# Varying a nanobody against a Methylobacterium DUF6894 protein

Target, a DUF6894 domain-containing protein from Methylobacterium: MRLMARYFFDVHDSQVTTLDEYGAECADRAAVADEALRVLCEIAGDWPQRHLHHGLRVTVRDGSGHIVHAASIQLSAQWLDEDRPATTPSTRTSGIAA

Starting binder, a 124-residue nanobody: QVQLVESGGGLVQAGGSLRLSCAASERTDSIKGMGWFRQAPGKEREFVAAILPRFGITDYADSVKGRFTISRDNNKNTISLQMNSLKPEDTAVYYCAAKDIYSLDGSESEYDHWGQGTQVTVSS

The site combined a helical face (target Glu35, Arg38, Val39, Glu42, Ile43 and Asp46) with neighbouring strands and loops, including Val11 and Thr18 through Tyr22. It was largely acidic, with a hydrophobic patch. Initially, the binder's CDR2 lay against that patch and the loop, while CDR3 followed the helix.

Both chains are numbered sequentially, without an antibody numbering scheme, and every change was made in the binder. All structures and binding effects were computed and would need experiments to confirm them.

## p.Arg54Ala/p.Tyr102Leu

The model indicated that p.Arg54Ala/p.Tyr102Leu greatly weakened the interface. In CDR2, Arg54 had formed salt bridges with target Asp20 and Glu35 and packed against Tyr22, while CDR3's Tyr102 had rested on target Glu42. The variant had no reliable pose, and the two effects could not be separated.

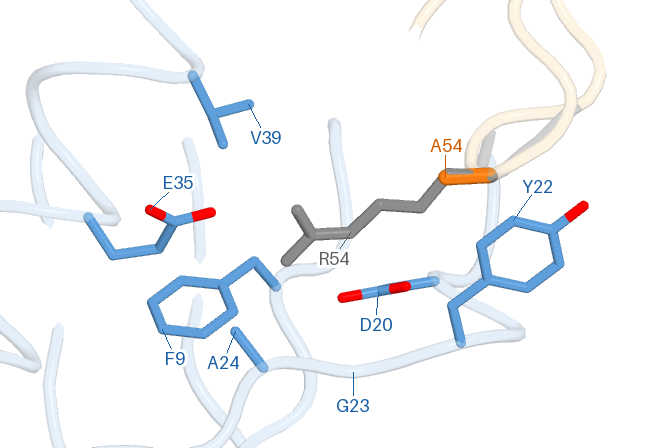
The p.Arg54Ala change, overlaid on the earlier pose near target Asp20, Tyr22 and Glu35, with the old side chain gray, the new orange and target residues blue. Only one of the repeated predictions is pictured each time, with dashes for its possible hydrogen bonds; the discussion ignores those that don't recur across predictions.

## p.Leu104Ile

Modelling suggested that, upon p.Leu104Ile, the binder lost affinity. Leu104 in CDR3 had hydrogen-bonded to target Asp46 through its backbone. Isoleucine branches closer to the backbone and may have disturbed this geometry, although its placement was uncertain.

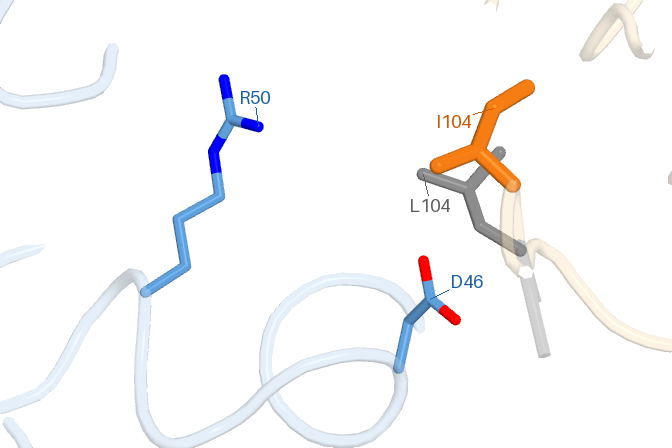
The p.Leu104Ile change near target Asp46 and Arg50.

## p.Pro53Leu/p.Asp59Tyr

The p.Pro53Leu/p.Asp59Tyr variant was predicted to engage the target less strongly than the running best. Within CDR2, Pro53 had packed against target Tyr22, whereas Asp59 had only grazed Trp47. No dependable pose emerged to distinguish their roles.

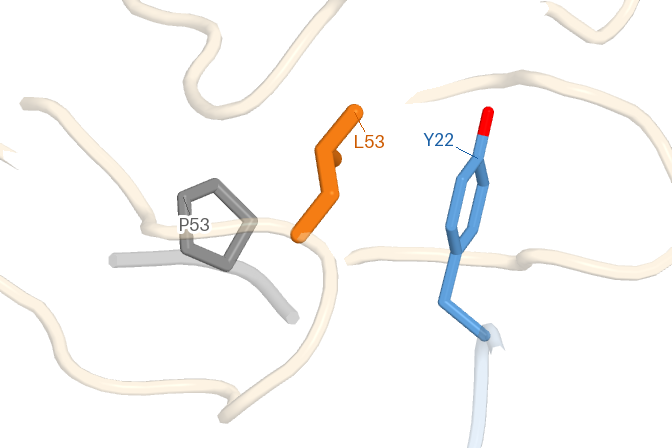
The p.Pro53Leu change beside target Tyr22.

## p.Ile101Thr/p.Leu104Arg

The p.Ile101Thr/p.Leu104Arg substitutions reduced computed affinity. These CDR3 positions had supplied a faint contact with target Glu42 and the backbone bond to Asp46, respectively. Arginine might seem suited to an acidic surface, but the variant found no convincing pose.

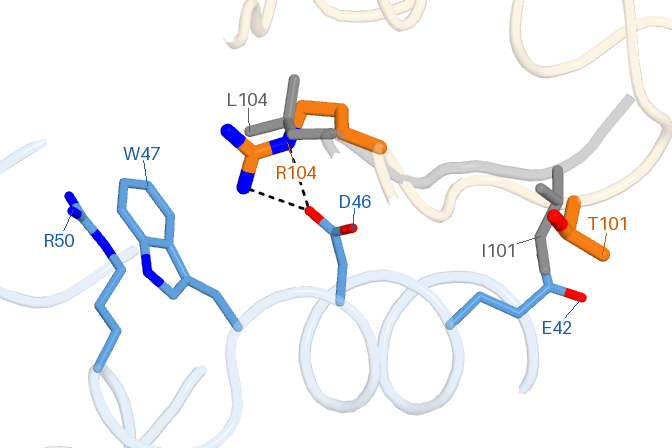
The p.Ile101Thr/p.Leu104Arg changes near target Glu42, Asp46, Trp47 and Arg50.

## p.Pro53Leu

According to the model, p.Pro53Leu alone weakened the interface, leaving the pose unresolved. Proline both restrains a backbone and offers a compact ring for packing, so it may have shaped CDR2 against target Tyr22 in a way leucine could not.

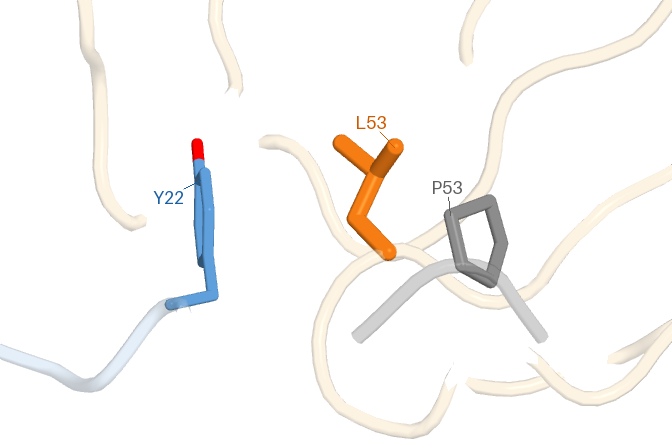
The single p.Pro53Leu change beside target Tyr22.

## p.Arg54Ser

Upon p.Arg54Ser, the modelled binder lost affinity and had no well-defined pose. Serine, like alanine, lacks the charge and reach needed to bridge target Asp20 and Glu35, which probably explained the loss. The starting design remained the running best.

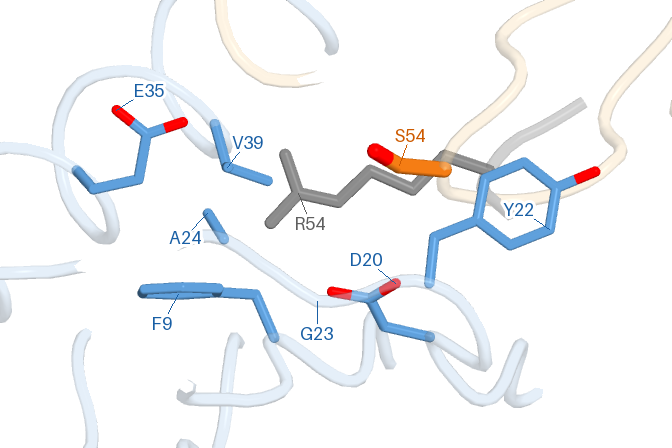
The p.Arg54Ser change near target Asp20, Tyr22 and Glu35.

## p.Ile57Trp

The p.Ile57Trp variant was predicted to bind more strongly and became the running best. Ile57 in CDR2 had merely brushed target Thr18 and Ile43. Tryptophan packed against both, reached Val11 and hydrogen-bonded to Thr18, suggesting that its broad ring filled underused space.

Elsewhere, binder Asp100 and Tyr102 gained hydrogen bonds to target Arg38 and Glu35, respectively. Binder Lys32 lost its salt bridge to Glu42, Pro53 its packing on Tyr22, and Arg54 its backbone bond to Glu21.

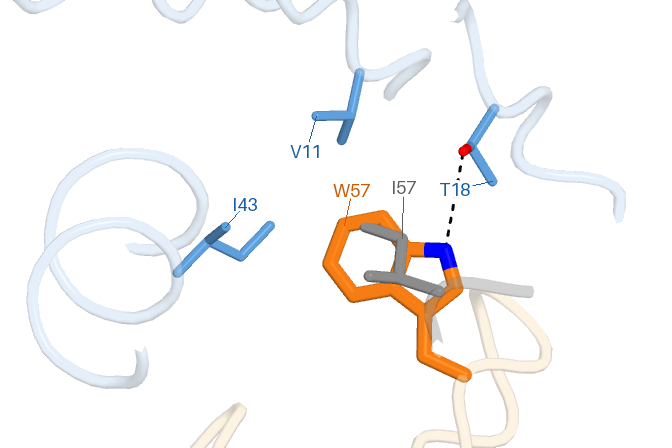
The p.Ile57Trp change with target Val11, Thr18 and Ile43.

## p.Phe55Ile/p.Tyr102Arg

The p.Phe55Ile/p.Tyr102Arg substitutions sharply reduced predicted affinity, and no credible pose remained. Phe55 in CDR2 had covered target Val11, Thr18 and Val39, while Tyr102 had packed on Val39 and Glu42. Losing either aromatic ring, or bringing a positive charge near target Arg38, could have contributed.

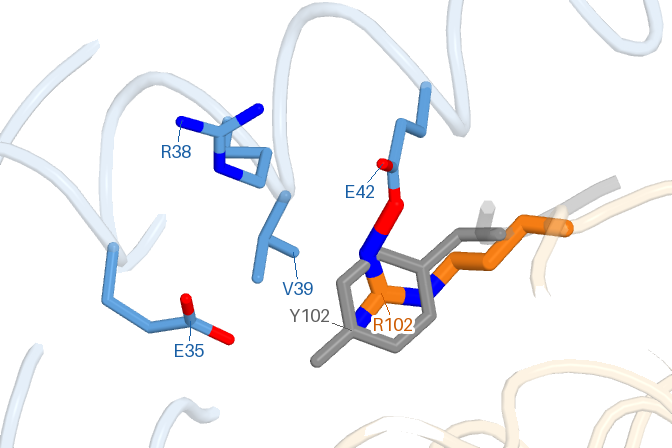
The p.Tyr102Arg change near target Glu35, Arg38, Val39 and Glu42.

## p.Leu104Val

In the model, p.Leu104Val weakened the interface. The backbone bond to target Asp46 survived, so the contacts did not explain the result. Valine shares isoleucine's branching at the beta carbon, which perhaps suited this loop poorly.

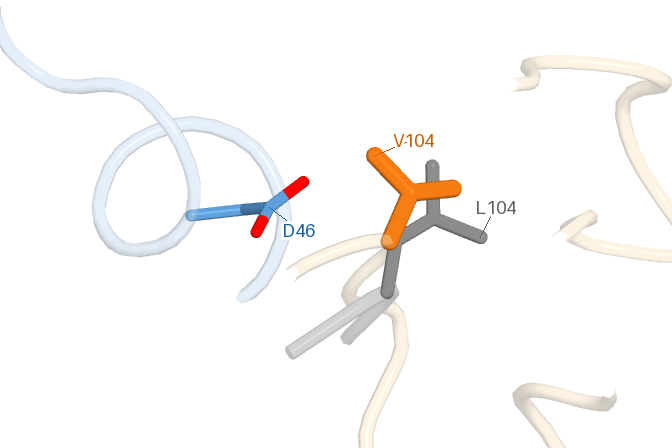
The p.Leu104Val change beside target Asp46.

## p.Arg27Asn/p.Ile101Thr

Modelling suggested that, upon p.Arg27Asn/p.Ile101Thr, the binder roughly retained its affinity, and the running best was kept. Neither residue at CDR1 position 27 touched the target consistently, and Thr101 packed on target Glu42 as isoleucine had. This tolerance cast suspicion on p.Leu104Arg in the earlier pair.

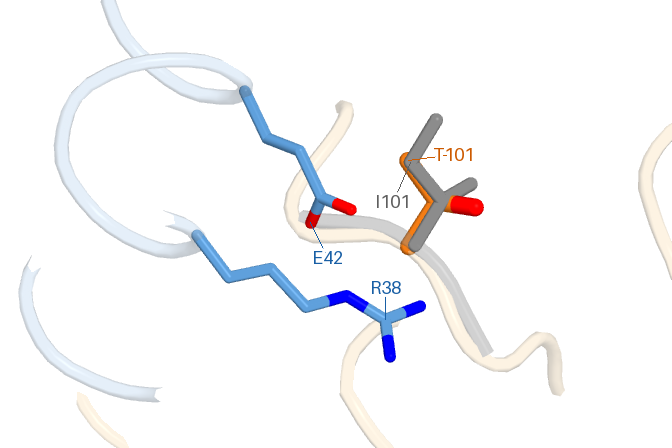
The p.Ile101Thr change near target Arg38 and Glu42.

## p.Lys32Gln/p.Trp57Ile

The p.Lys32Gln/p.Trp57Ile variant was expected to bind less strongly than the running best. Glutamine in CDR1 removed a positive charge near target Arg38 but scarcely touched that residue. Ile57 gave up tryptophan's packing and hydrogen bond, the likelier cause given the earlier single change. New packing of binder Arg54 on target Phe9 did not compensate.

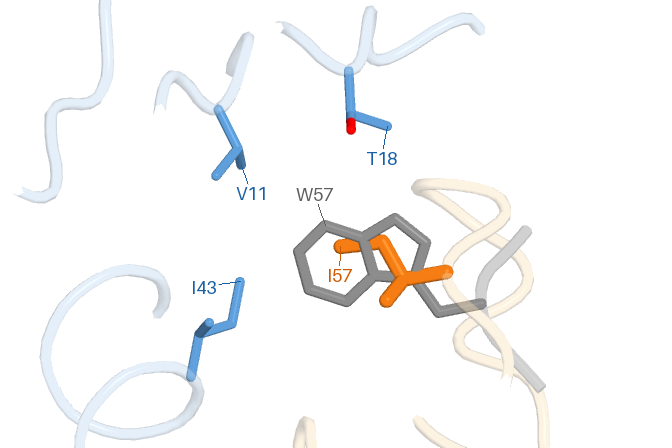
The p.Trp57Ile change with target Val11, Thr18 and Ile43.

## p.Asp29Ser

The p.Asp29Ser substitution lowered computed affinity. Neither side chain at this CDR1 position made a persistent contact with the target, so the contacts offered no explanation.

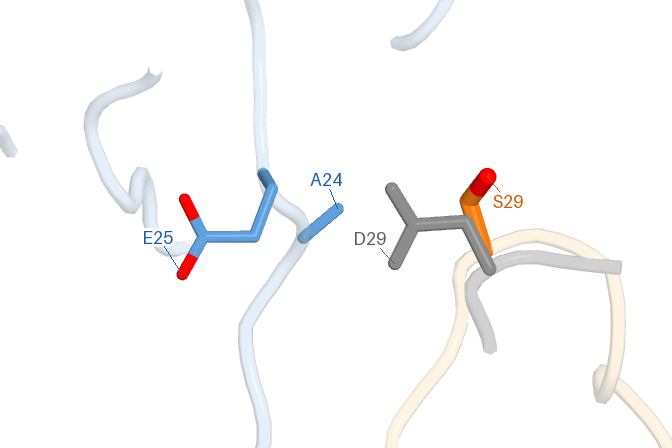
The p.Asp29Ser change near target Ala24 and Glu25.

## p.Lys32Arg

The model indicated that p.Lys32Arg strengthened the interface, and the change was carried forward. Lysine had sat near the like charge of target Arg38. Arginine did too, but also packed against it and formed a salt bridge with Glu35. Its flat guanidinium group can stack on another arginine, which may have eased the repulsion.

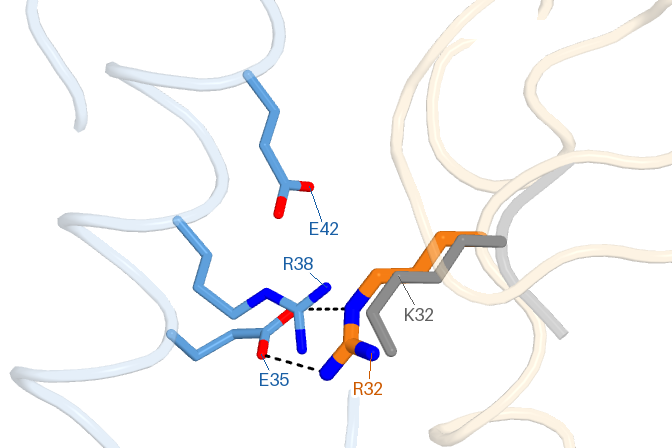
The p.Lys32Arg change among target Glu35, Arg38 and Glu42.

## p.Phe55Gly

Upon p.Phe55Gly, the binder lost much of its predicted affinity and could not be placed reliably. Phenylalanine had packed against target Val11, Thr18, Val39 and Ile43. Glycine presumably left this patch uncovered and may also have loosened CDR2.

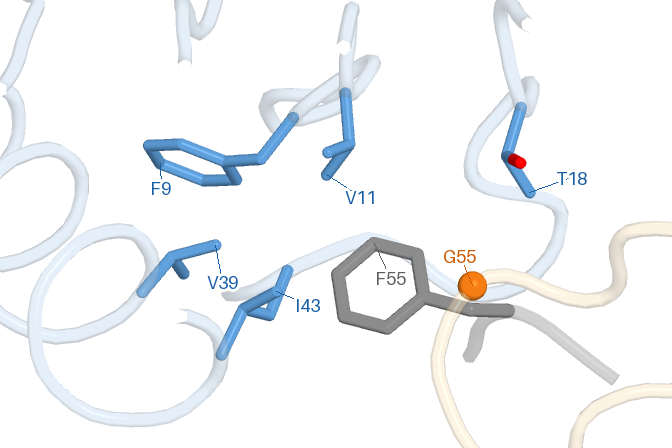
The p.Phe55Gly change near target Val11, Thr18, Val39 and Ile43.

## p.Tyr102Leu/p.Asp105Ser

The p.Tyr102Leu/p.Asp105Ser variant engaged the target more strongly in the model and became the running best. Leu102 kept the packing on target Val39 and the backbone bond to Glu42, but lost tyrosine's bond to Glu35 and packing on Glu42. Ser105 in CDR3 touched target Asp46 as lightly as aspartate had, possibly with less repulsion.

Binder Asp29 gained a salt bridge to target Arg6 and a bond to the Glu25 backbone, while Arg32 gained a salt bridge to Glu42. Binder Phe55 withdrew from Val39 and Ile43, and Arg54 lost a bond to the Gly23 backbone. Neither change could be credited alone, but Leu102's presence here pointed to p.Arg54Ala as the main liability in the first variant.

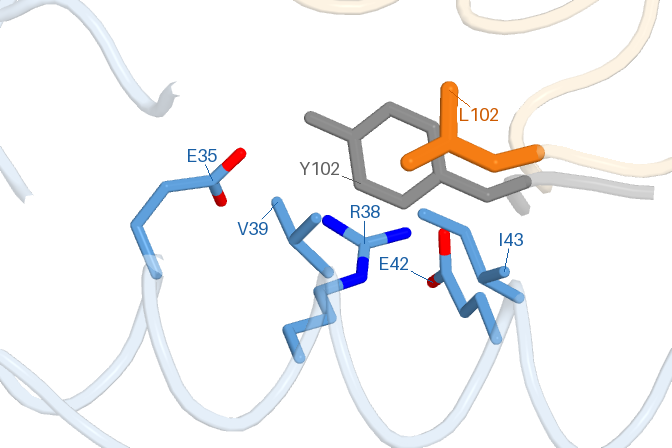
The p.Tyr102Leu change near target Glu35, Val39 and Glu42.

## p.Arg27Tyr/p.Ser105His

The p.Arg27Tyr/p.Ser105His substitutions enhanced predicted affinity, and both were kept. Tyr27 packed against target Tyr22, where arginine had made no lasting contact. His105 replaced serine's light touch with a hydrogen bond to target Asp46 and packing on Asp46 and Trp47. Either ring may have helped, despite binder Lys76 now approaching the like charge of target Arg6.

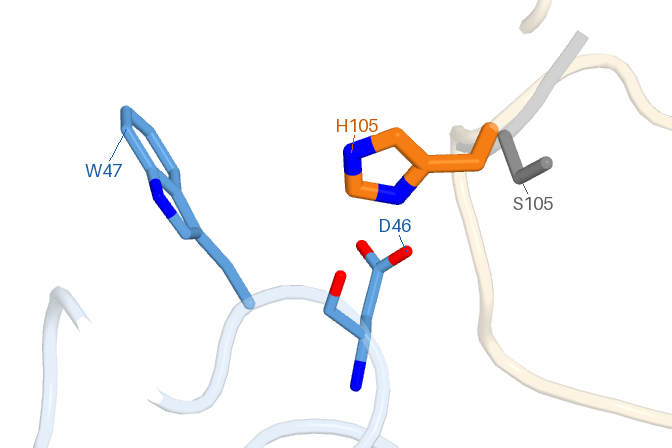
The p.Ser105His change with target Asp46 and Trp47.

## p.Phe55Tyr

According to the model, p.Phe55Tyr left the interface about as strong as before, and it was not adopted. Tyrosine preserved the packing on target Val11, Thr18 and Asp20, adding contact with Leu19 and a hydrogen bond to the Phe9 backbone. Binder Lys76 also bonded to the target Tyr22 backbone. The cost of stripping water from these polar groups may have offset their new bonds.

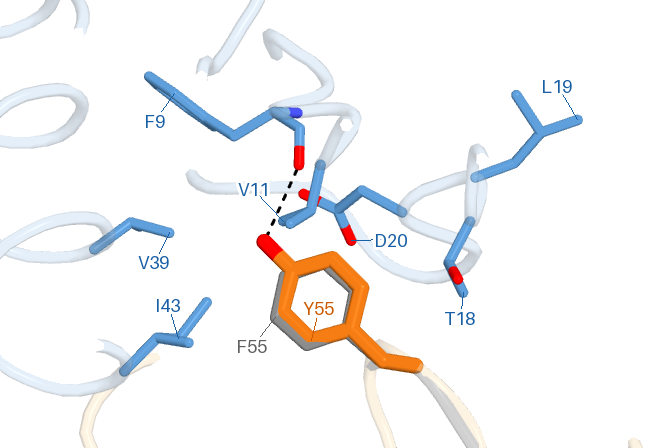
The p.Phe55Tyr change near target Phe9, Val11, Thr18, Leu19 and Asp20.

## The final design

The best design carried p.Arg27Tyr/p.Lys32Arg/p.Ile57Trp/p.Tyr102Leu/p.Asp105His. It was predicted to bind far better than the starting nanobody, with a confidently modelled interface.

Final sequence: QVQLVESGGGLVQAGGSLRLSCAASEYTDSIRGMGWFRQAPGKEREFVAAILPRFGWTDYADSVKGRFTISRDNNKNTISLQMNSLKPEDTAVYYCAAKDILSLHGSESEYDHWGQGTQVTVSS

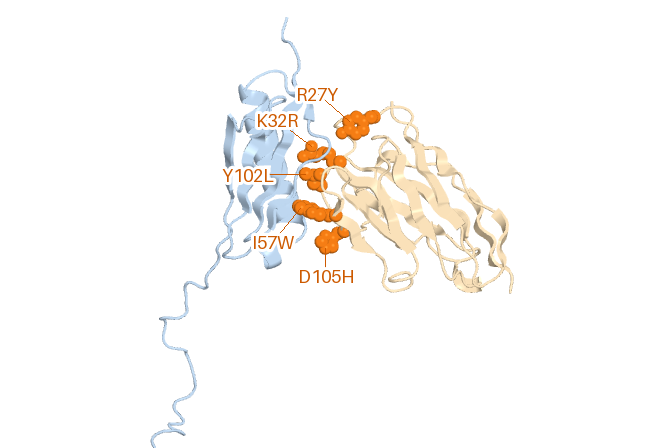
The final complex, with the target pale blue, the binder pale orange and side chains differing from the start as orange spheres.

## What this target wants from a binder

The predictions favored aromatic bulk over the target patch around Val11, Thr18 and Ile43: tryptophan at binder position 57 and phenylalanine or tyrosine at 55. They also favored arginine at 54, spanning target Asp20 and Glu35, and at 32, reaching Glu35 and Glu42.

Along the helix, the preferred CDR3 made backbone bonds to target Arg38, Glu42 and Asp46, with binder Ser103 also bonding to Asp46. Leu102 beside target Val39, His105 beside Asp46 and Trp47, and Tyr27 against Tyr22 appeared useful, although each was supported only as part of a pair.

The predictions argued against small side chains at binder positions 54 and 55, leucine in place of Pro53, beta-branched replacements for Leu104, and serine in place of Asp29. Adding arginine at 102 or 104 also fared poorly in paired changes, suggesting that even this acidic site rewarded positive charge only where it fitted.